# Shaping an antibody against a 2Fe-2S ferredoxin

The target is 2Fe-2S ferredoxin-5 from Aneurinibacillus: MAKVTFVPSGRSVEARQGETILRAASRARVPITQRCGGNGSCTMCKVRIDGDSKVSPPCEIEKRWISSAELARGVRLACQTKIQGTTRVSLPQSKLAAVVQAQLAEQRERREGQEKTQE

The starting binder is an antibody Fv: VH: QVQLQQSGPRLVRPSQTLSLTCAISGDSISAQFRVWSWIRQSPSRGLEWLGRTHVQIPEVNKYAVSVESRITVNPDTSRNQFTLQLNSVTPEDTALYYCARAGSGFSERFAFKYWGQGTLVTVSS VL: QSALTQPASVSGSPGQSITISCTGTSSDIGGSDEVHWYQQHPDKAPKVLLYEVSKRASGVSSRFSGSKSGNTASLTISGLQAEDQADYHCQSEDSDERWVFGGGTKLTVL

Predicted starting complex, target first:
């Protein structure tokens, strides 16, 4: 079992070796947008891994969708990355959320003045 | 604690191959999210990044355009070290050579936090 | 020459603030927040001061700050002290994922 910590939430879970980050996030109640069922058919599950974490090497699917520079910076697909030891995971949405929220607020003014639905 | 110890010749003749070694202690060359580089410094050009290697992700390997036809950066996992080979040197390759590791963790990635002691290499006849 | 342009030298008196510029293009400084700053004292290897434009490395005084506007990054040193006399280097990543340095700036404390 290995401790997987998600930032900035601080939530953590004990995960088995070989469990994907996506599954560990679900068990820790940390949302990662859009699931691909582990097939790697999308890039919606991108996360960033702390440099001292122990995870599986990039697979061919990850190399297709993620540049080599991004891989070296720790960008991975949560659905393809398997836990091999203590792991810390940062969700890129935490930094982009403010930018996206600002863009969505502008779009809401354009779309409709009524009650807003969940994005 | 991470330390990088350089070794290699200080005088190389033109047209020969410059070879330097960087031995790593307190870290593993194979550790994930570690990028190992060679950088040189001269009065006329300042700091110049030459190339990098990553043991687990070979696609990260890259060289500076100015030297890419002559340079090889090779990891040696059994000795926990990496080497620079620069072929066909000229006097313009005279410089102070450093090995360096990019920082780790969220807050210092790709900044060069750890440096070797430097090796002044003179290329002359 | 160097891919990024820095002034060759700057000077200031103790207590003053100074700014060192690092100018590139939209393919490096303008296109990425992978902008780092190093301090180098004589006969020593460079030491990271700032990373990702404005984030201070561990143990670096809050007197050092960084910013970026368009294709120019800036290092500002406030409350200048004698030990700040050193060479300062900027670094960025270009669009081909190569790392590039500025030519360096010698700071003299008068």
């Amino acid at each position: 079992m290995a401790k997987v910590t998600f930032v900035p939430s601080g939530r953590s879970v004990e995960a088995r070796q070989g469990e994907t980050i996506l599954r560990a996030a679900s068990r820790a109640r940390v949302p990662i947008t859009q699931r691909c069922g582990g097939n790697g058919s999308c890039t919606m599950c991108k996360v960033r891994i702390d440099g001292d974490s122990k995870v599986s090497p990039p697979c061919e699917i990850e190399k297709r969708w993620i540049s080599s520079a991004e891989l070296a910076r720790g960008v991975r697909l949560a659905c393809q990355t398997k836990i091999q030891g203590t792991t810390r995971v940062s969700l890129p949405q935490s930094k982009l959320a403010a930018v996206v929220q600002a863009q969505l607020a502008e779009q809401r003014e354009r779309r409709e003045g009524q009650e807003k639905t969940q994005e | 604690q991470v330390q990088l110890q350089q070794s290699g010749p200080r005088l190389v003749r033109p047209s020969q191959t410059l070879s330097l070694t960087c031995a790593i202690s307190g870290d593993s060359i194979s550790a994930q999210f570690r990028v190992w580089s060679w950088i040189r410094q001269s009065p006329s050009r300042g700091l110049e990044w030459l190339g990098r290697t990553h043991v687990q992700i070979p696609e990260v390997n890259k060289y500076a355009v100015s030297v890419e036809s002559r340079i090889t950066v090779n990891p040696d996992t059994s000795r926990n070290q990496f080497t620079l080979q620069l072929n066909s040197v000229t006097p313009e390759d005279t410089a102070l050579y450093y090995c360096a590791r990019a920082g780790s963790g969220f807050s210092e990635r790709f900044a060069f936090k750890y440096w070797g002691q430097g090796t002044l290499v003179t290329v002359s006849s | 020459q160097s891919a990024l342009t820095q002034p060759a030298s700057v000077s200031g008196s103790p207590g003053q603030s100074i700014t060192i510029s690092c100018t590139g293009t939209s393919s490096d400084i303008g296109g990425s927040d992978e902008v780092h700053w190093y301090q180098q004292h004589p006969d020593k290897a460079p030491k990271v001061l700032l990373y990702e434009v404005s984030k201070r490395a561990s143990g670096v005084s809050s007197r050092f700050s960084g910013s970026k506007s368009g294709n120019t990054a800036s290092l500002t040193i406030s409350g200048l002290q004698a030990e700040d006399q050193a060479d300062y280097h900027c670094q960025s990543e270009d669009s081909d994922e190569r790392w590039v340095f500025g030519g360096g700036t010698k700071l003299t404390v008068l």

Residues are numbered sequentially along each chain, not by an antibody scheme. The structures and binding changes described here all come from a computational model, and none was observed in an experiment.

The site lies mostly between target R48 and R76. Heavy-chain F33 rests against target I49, G51, V55 and G74, while heavy-chain R34 forms a salt bridge with target D52. The heavy-chain CDR-H2 loop meets a target helix carrying S68, L71 and A72. On that helix, target R73 pairs with light-chain E34 and E93.

Each design modifies the parent sequence, meaning the best one so far.

## 1. Heavy-chain F106N

Heavy-chain F106N, in CDR-H3, is predicted to impair binding. The phenylalanine lies against target V7, D50, R88 and S90, and its backbone hydrogen-bonds to D50. A small, polar asparagine probably cannot cover that surface, although the variant cannot be placed reliably on the target. The parent sequence stays.

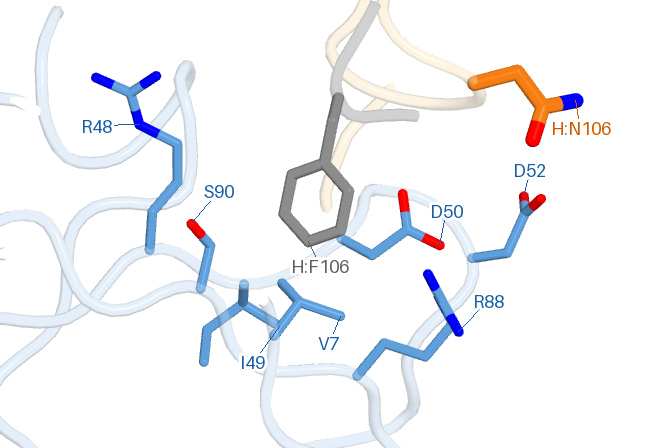
Heavy-chain F106N overlaid on the parent pose, with the old side chain gray, the new one orange, and target residues including V7, D50 and R88 blue. Only one of the repeated predictions is pictured each time, with dashes for its possible hydrogen bonds; only those that persist from model to model count as bonds in the text.

## 2. Heavy-chain F106M/R109W

The CDR-H3 pair, heavy-chain F106M/R109W, is computed to be unfavorable and is dropped. Methionine keeps position 106 hydrophobic but lacks the flat ring. Tryptophan removes a positive charge near target R48 and R73, at the price of added bulk. With no dependable pose, the two effects cannot be separated.

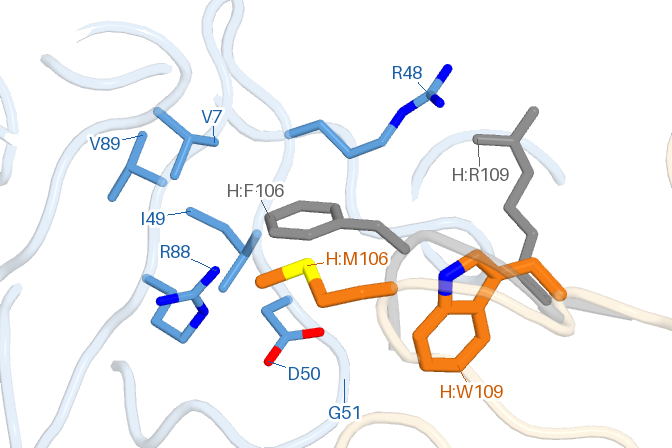
Heavy-chain F106M/R109W overlaid on the parent pose, near target V7, R48, D50 and R88.

## 3. Heavy-chain F33Y/F106G

With heavy-chain F33Y/F106G, the antibody is predicted to bind more weakly. Tyrosine adds a hydroxyl where CDR-H1 meets nonpolar target I49 and V55, while glycine removes the side chain at 106 and may loosen CDR-H3. Either could be costly, but the modelled pose is too uncertain to tell. Neither is kept.

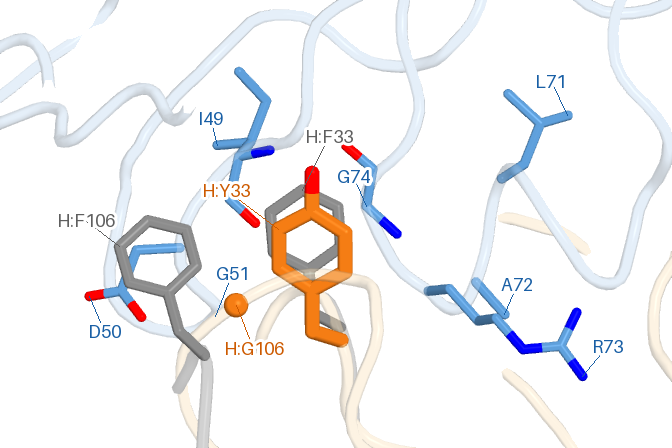
Heavy-chain F33Y/F106G overlaid on the parent pose, with target I49, D50, G51 and G74.

## 4. Heavy-chain F110Y

Heavy-chain F110Y is predicted to improve binding. This CDR-H3 phenylalanine touches target A72 and R73, whereas tyrosine touches only R73. Elsewhere, heavy-chain V35 now reaches target A72, and light-chain E97 gains a hydrogen bond to the backbone of target S68.

The new hydroxyl has no evident hydrogen-bond partner on the target, so the benefit may come from the neighboring loops settling onto the helix. This design becomes the parent sequence.

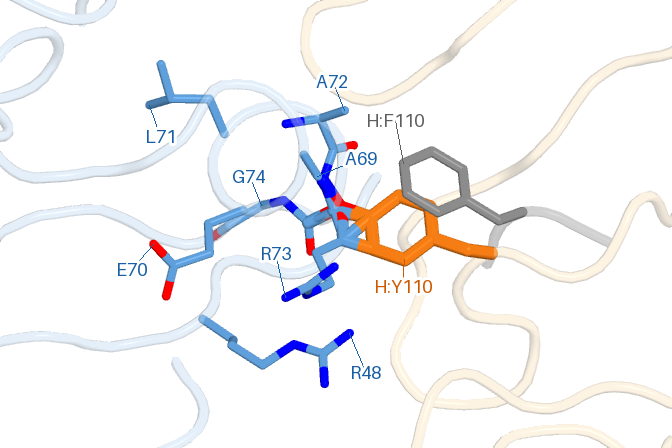
Heavy-chain F110Y beside target A72, R73 and their neighbors.

## 5. Heavy-chain Q32L/light-chain E97D

Heavy-chain Q32L/light-chain E97D is predicted to strengthen binding greatly. In CDR-H1, glutamine touches target V55 and hydrogen-bonds to its backbone. Leucine gives up that bond but contacts both V55 and P57, a nonpolar patch suited to a hydrocarbon side chain.

In CDR-L3, the shorter aspartate keeps the hydrogen bond to target S67, loses the one to S68, and rests against S68 and A69. Heavy-chain V60 also gains a backbone hydrogen bond to target S68, and light-chain W99 meets target A72. Better packing is a plausible explanation, though neither substitution can be credited alone. Both join F110Y in the parent sequence.

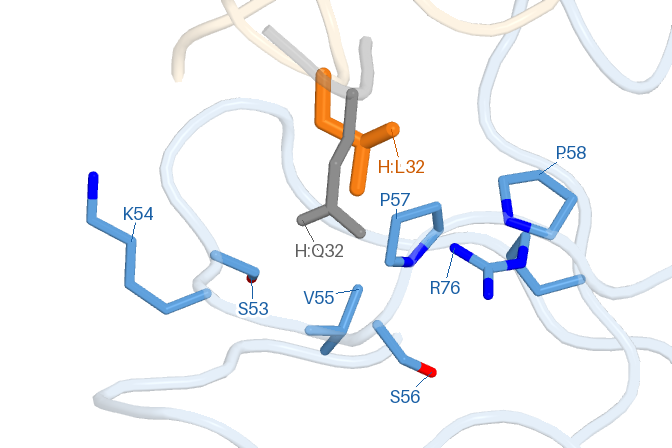
Heavy-chain Q32L with target V55, S56, P57 and P58.

## 6. Heavy-chain V35I/light-chain E93R

Combining heavy-chain V35I with light-chain E93R is predicted to be deleterious. In CDR-H1, isoleucine loses valine's contact with target A72. In CDR-L3, arginine replaces a salt bridge to target R73 with two neighboring positive charges, which probably repel. Heavy-chain I57 gains contacts along the target helix, but heavy-chain L32 leaves its patch. The parent sequence is retained.

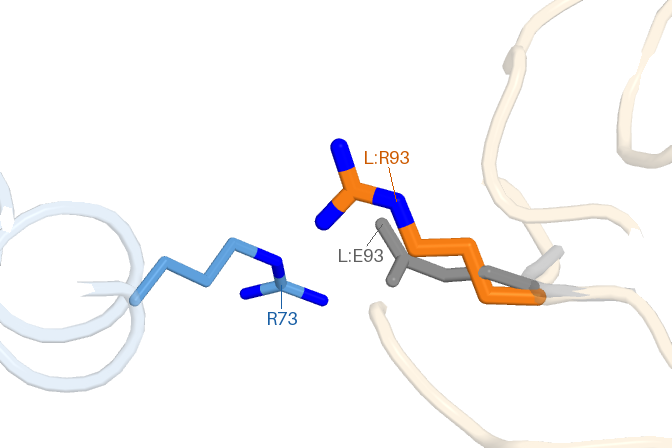
Light-chain E93R near target R73, with the parent overlaid on the new pose.

## 7. Light-chain E52D/E93R

Light-chain E52D/E93R is computed to be highly unfavorable. In CDR-L2, E52 forms a salt bridge with target R48 that aspartate, one carbon shorter, does not maintain. Arginine at 93 again faces the like-charged target R73. Disrupting charge pairs at both target arginines may explain the large penalty, and the design is set aside.

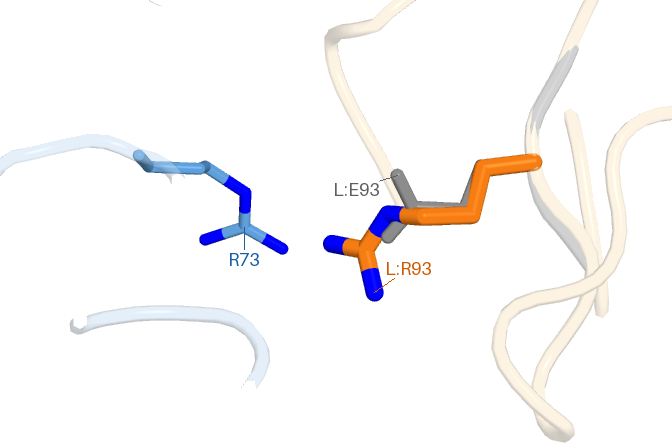
Light-chain E93R and target R73, with the parent superimposed on this design's pose.

## 8. Heavy-chain V60A

Trimming CDR-H2 with heavy-chain V60A is predicted to weaken binding sharply. Valine sits against target L71 and A72, with a backbone hydrogen bond to S68. Alanine merely touches S68. Hydrogen bonds from heavy-chain R52 to target S68 and from light-chain D97 to target S67 also disappear.

Valine's two methyl groups may therefore help seat the helix for the surrounding polar contacts. V60 stays.

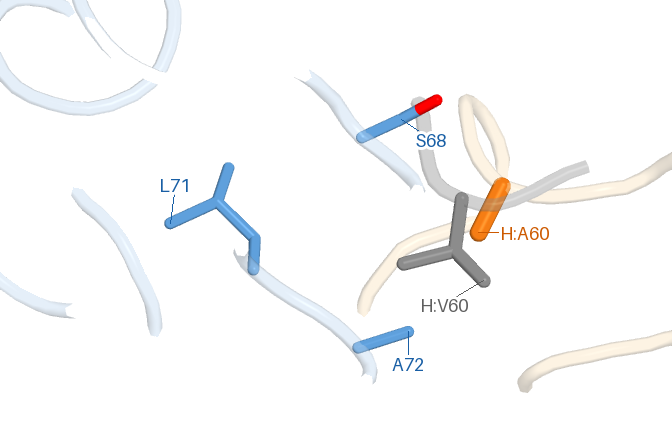
Heavy-chain V60A beside target S68, L71 and A72.

## 9. Heavy-chain A31S/light-chain E93R

The heavy-chain A31S/light-chain E93R design is predicted to bind much more weakly and is discarded. Heavy-chain A31, in CDR-H1, has no consistent target contact, whereas light-chain E93 touches target A69 and pairs with R73. The charge reversal is the likelier cause, but there is no trustworthy pose to confirm it.

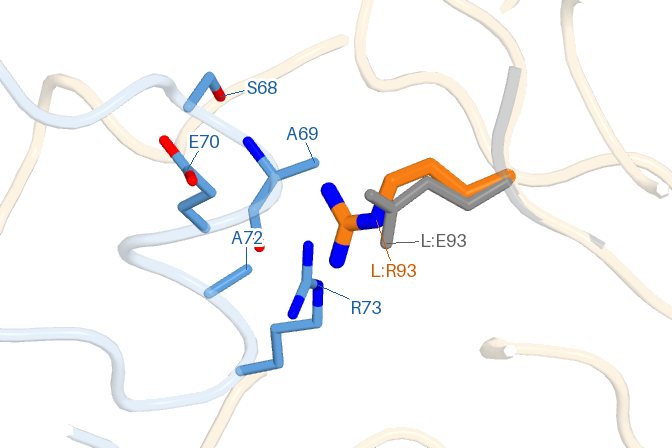
Light-chain E93R overlaid on the parent pose, near target A69, A72 and R73.

## 10. Heavy-chain V35I

On its own, heavy-chain V35I is predicted to impair binding. Isoleucine still touches target A72, and CDR-H3 gains some packing. However, heavy-chain R52, E59 and V60 lose their hydrogen bonds to target S68. The extra carbon may nudge the helix out of alignment with CDR-H2. The parent sequence keeps valine.

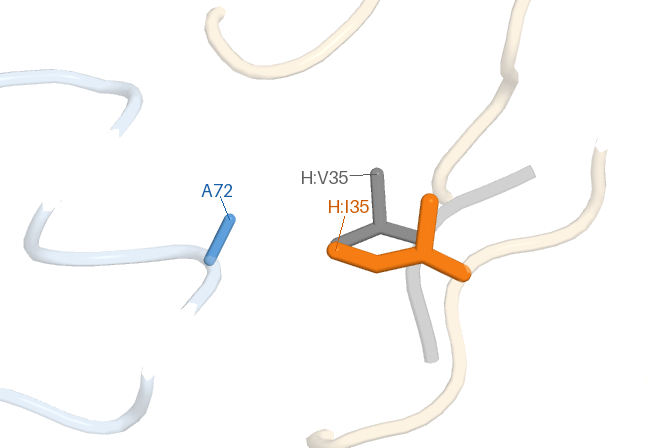
Heavy-chain V35I next to target A72.

## 11. Heavy-chain L32Y/V35P

Heavy-chain L32Y/V35P is predicted to be strongly deleterious. Tyrosine keeps contact with target V55 and trades P57 for P58 and R76. Proline loses the contact with target A72, and heavy-chain R52 and E59 no longer hydrogen-bond to target S68.

Proline restricts the backbone and could distort CDR-H1, though the bulkier tyrosine may contribute too. Neither is carried forward.

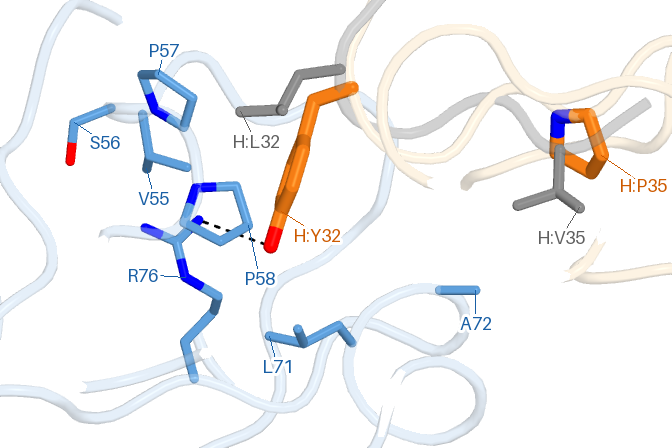
Heavy-chain L32Y/V35P with target V55, P57, P58, A72 and R76.

## 12. Light-chain E34D

Light-chain E34D, in CDR-L1, is computed to be very unfavorable. Glutamate forms salt bridges with both target R48 and R73, while aspartate holds only R73. Hydrogen bonds from heavy-chain V60 and light-chain D97 to the target are also lost. Because the charge is unchanged, reach appears to be what matters, and glutamate remains.

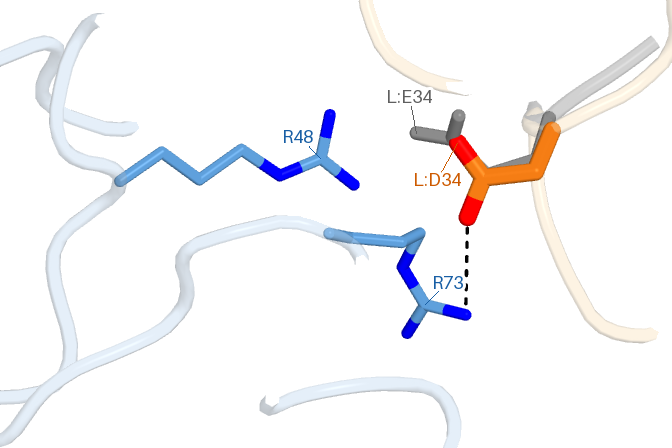
Light-chain E34D with target R48 and R73.

## 13. Light-chain E93R

Light-chain E93R alone is predicted to weaken binding severely. Its salt bridge to target R73 gives way to like charges in close contact. Heavy-chain V35 also leaves target A72, and heavy-chain R52 and V60 lose hydrogen bonds to target S68.

This substitution is thus enough for a large predicted loss, consistent with repulsion in designs 6, 7 and 9. The contacts do not clearly explain why design 6 suffers less. The parent sequence is unchanged.

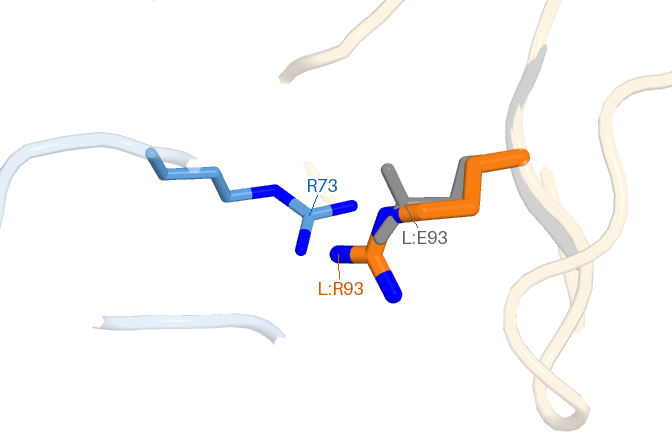
The single substitution light-chain E93R beside target R73, with the parent overlaid on the new pose.

## 14. Heavy-chain L32N/V60L

Heavy-chain L32N/V60L is predicted to impair binding substantially and is not adopted. Asparagine puts a polar amide where leucine covers target V55 and P57. Leucine at 60 adds bulk where valine meets target L71 and A72. Lost packing and crowding are both conceivable, but the variant's placement is too uncertain to distinguish them.

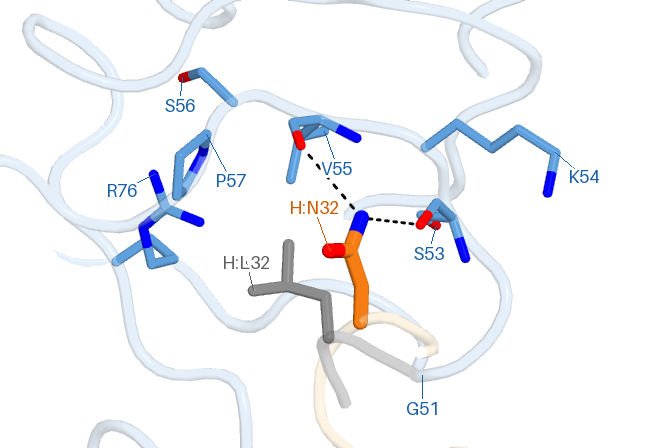
Heavy-chain L32N near target V55, S56 and P57.

## The resulting antibody

The best sequence is design 5, carrying heavy-chain Q32L/F110Y and light-chain E97D: VH: QVQLQQSGPRLVRPSQTLSLTCAISGDSISALFRVWSWIRQSPSRGLEWLGRTHVQIPEVNKYAVSVESRITVNPDTSRNQFTLQLNSVTPEDTALYYCARAGSGFSERYAFKYWGQGTLVTVSS VL: QSALTQPASVSGSPGQSITISCTGTSSDIGGSDEVHWYQQHPDKAPKVLLYEVSKRASGVSSRFSGSKSGNTASLTISGLQAEDQADYHCQSEDSDDRWVFGGGTKLTVL

It is predicted to bind much more tightly than the starting antibody, with moderate confidence in the modelled interface.

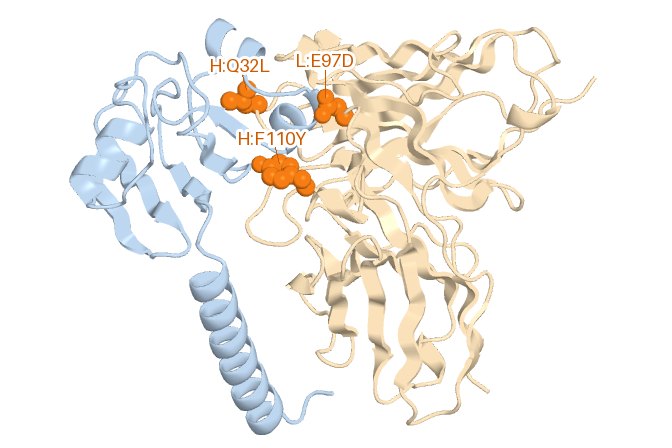
The final complex, with the target pale blue, the antibody pale orange, and side chains that differ from the start as orange spheres.

## What this target wants from a binder

The predictions favor long acidic side chains facing target R48 and R73. Light-chain E34 spans both, with light-chain E52 supporting the first and light-chain E93 the second. Shortening E34 or reversing the charge of E93 each carries a large predicted cost.

At the target helix, they favor a close fit. Valines at heavy-chain 35 and 60 meet target A72, alongside hydrogen bonds from CDR-H2 to target S68. Tyrosine is preferred to phenylalanine at heavy-chain 110, perhaps indirectly. Heavy-chain L32 on target V55 and P57 and light-chain D97 at target S67 are favored as a pair.

The aromatic heavy-chain F33 and F106 remain against the target, at I49 and R88 respectively, and every design replacing F106 is predicted to bind more weakly. Overall, the predictions argue against removing that ring, resizing the helix-facing valines, or weakening the acidic patch around the target's arginines.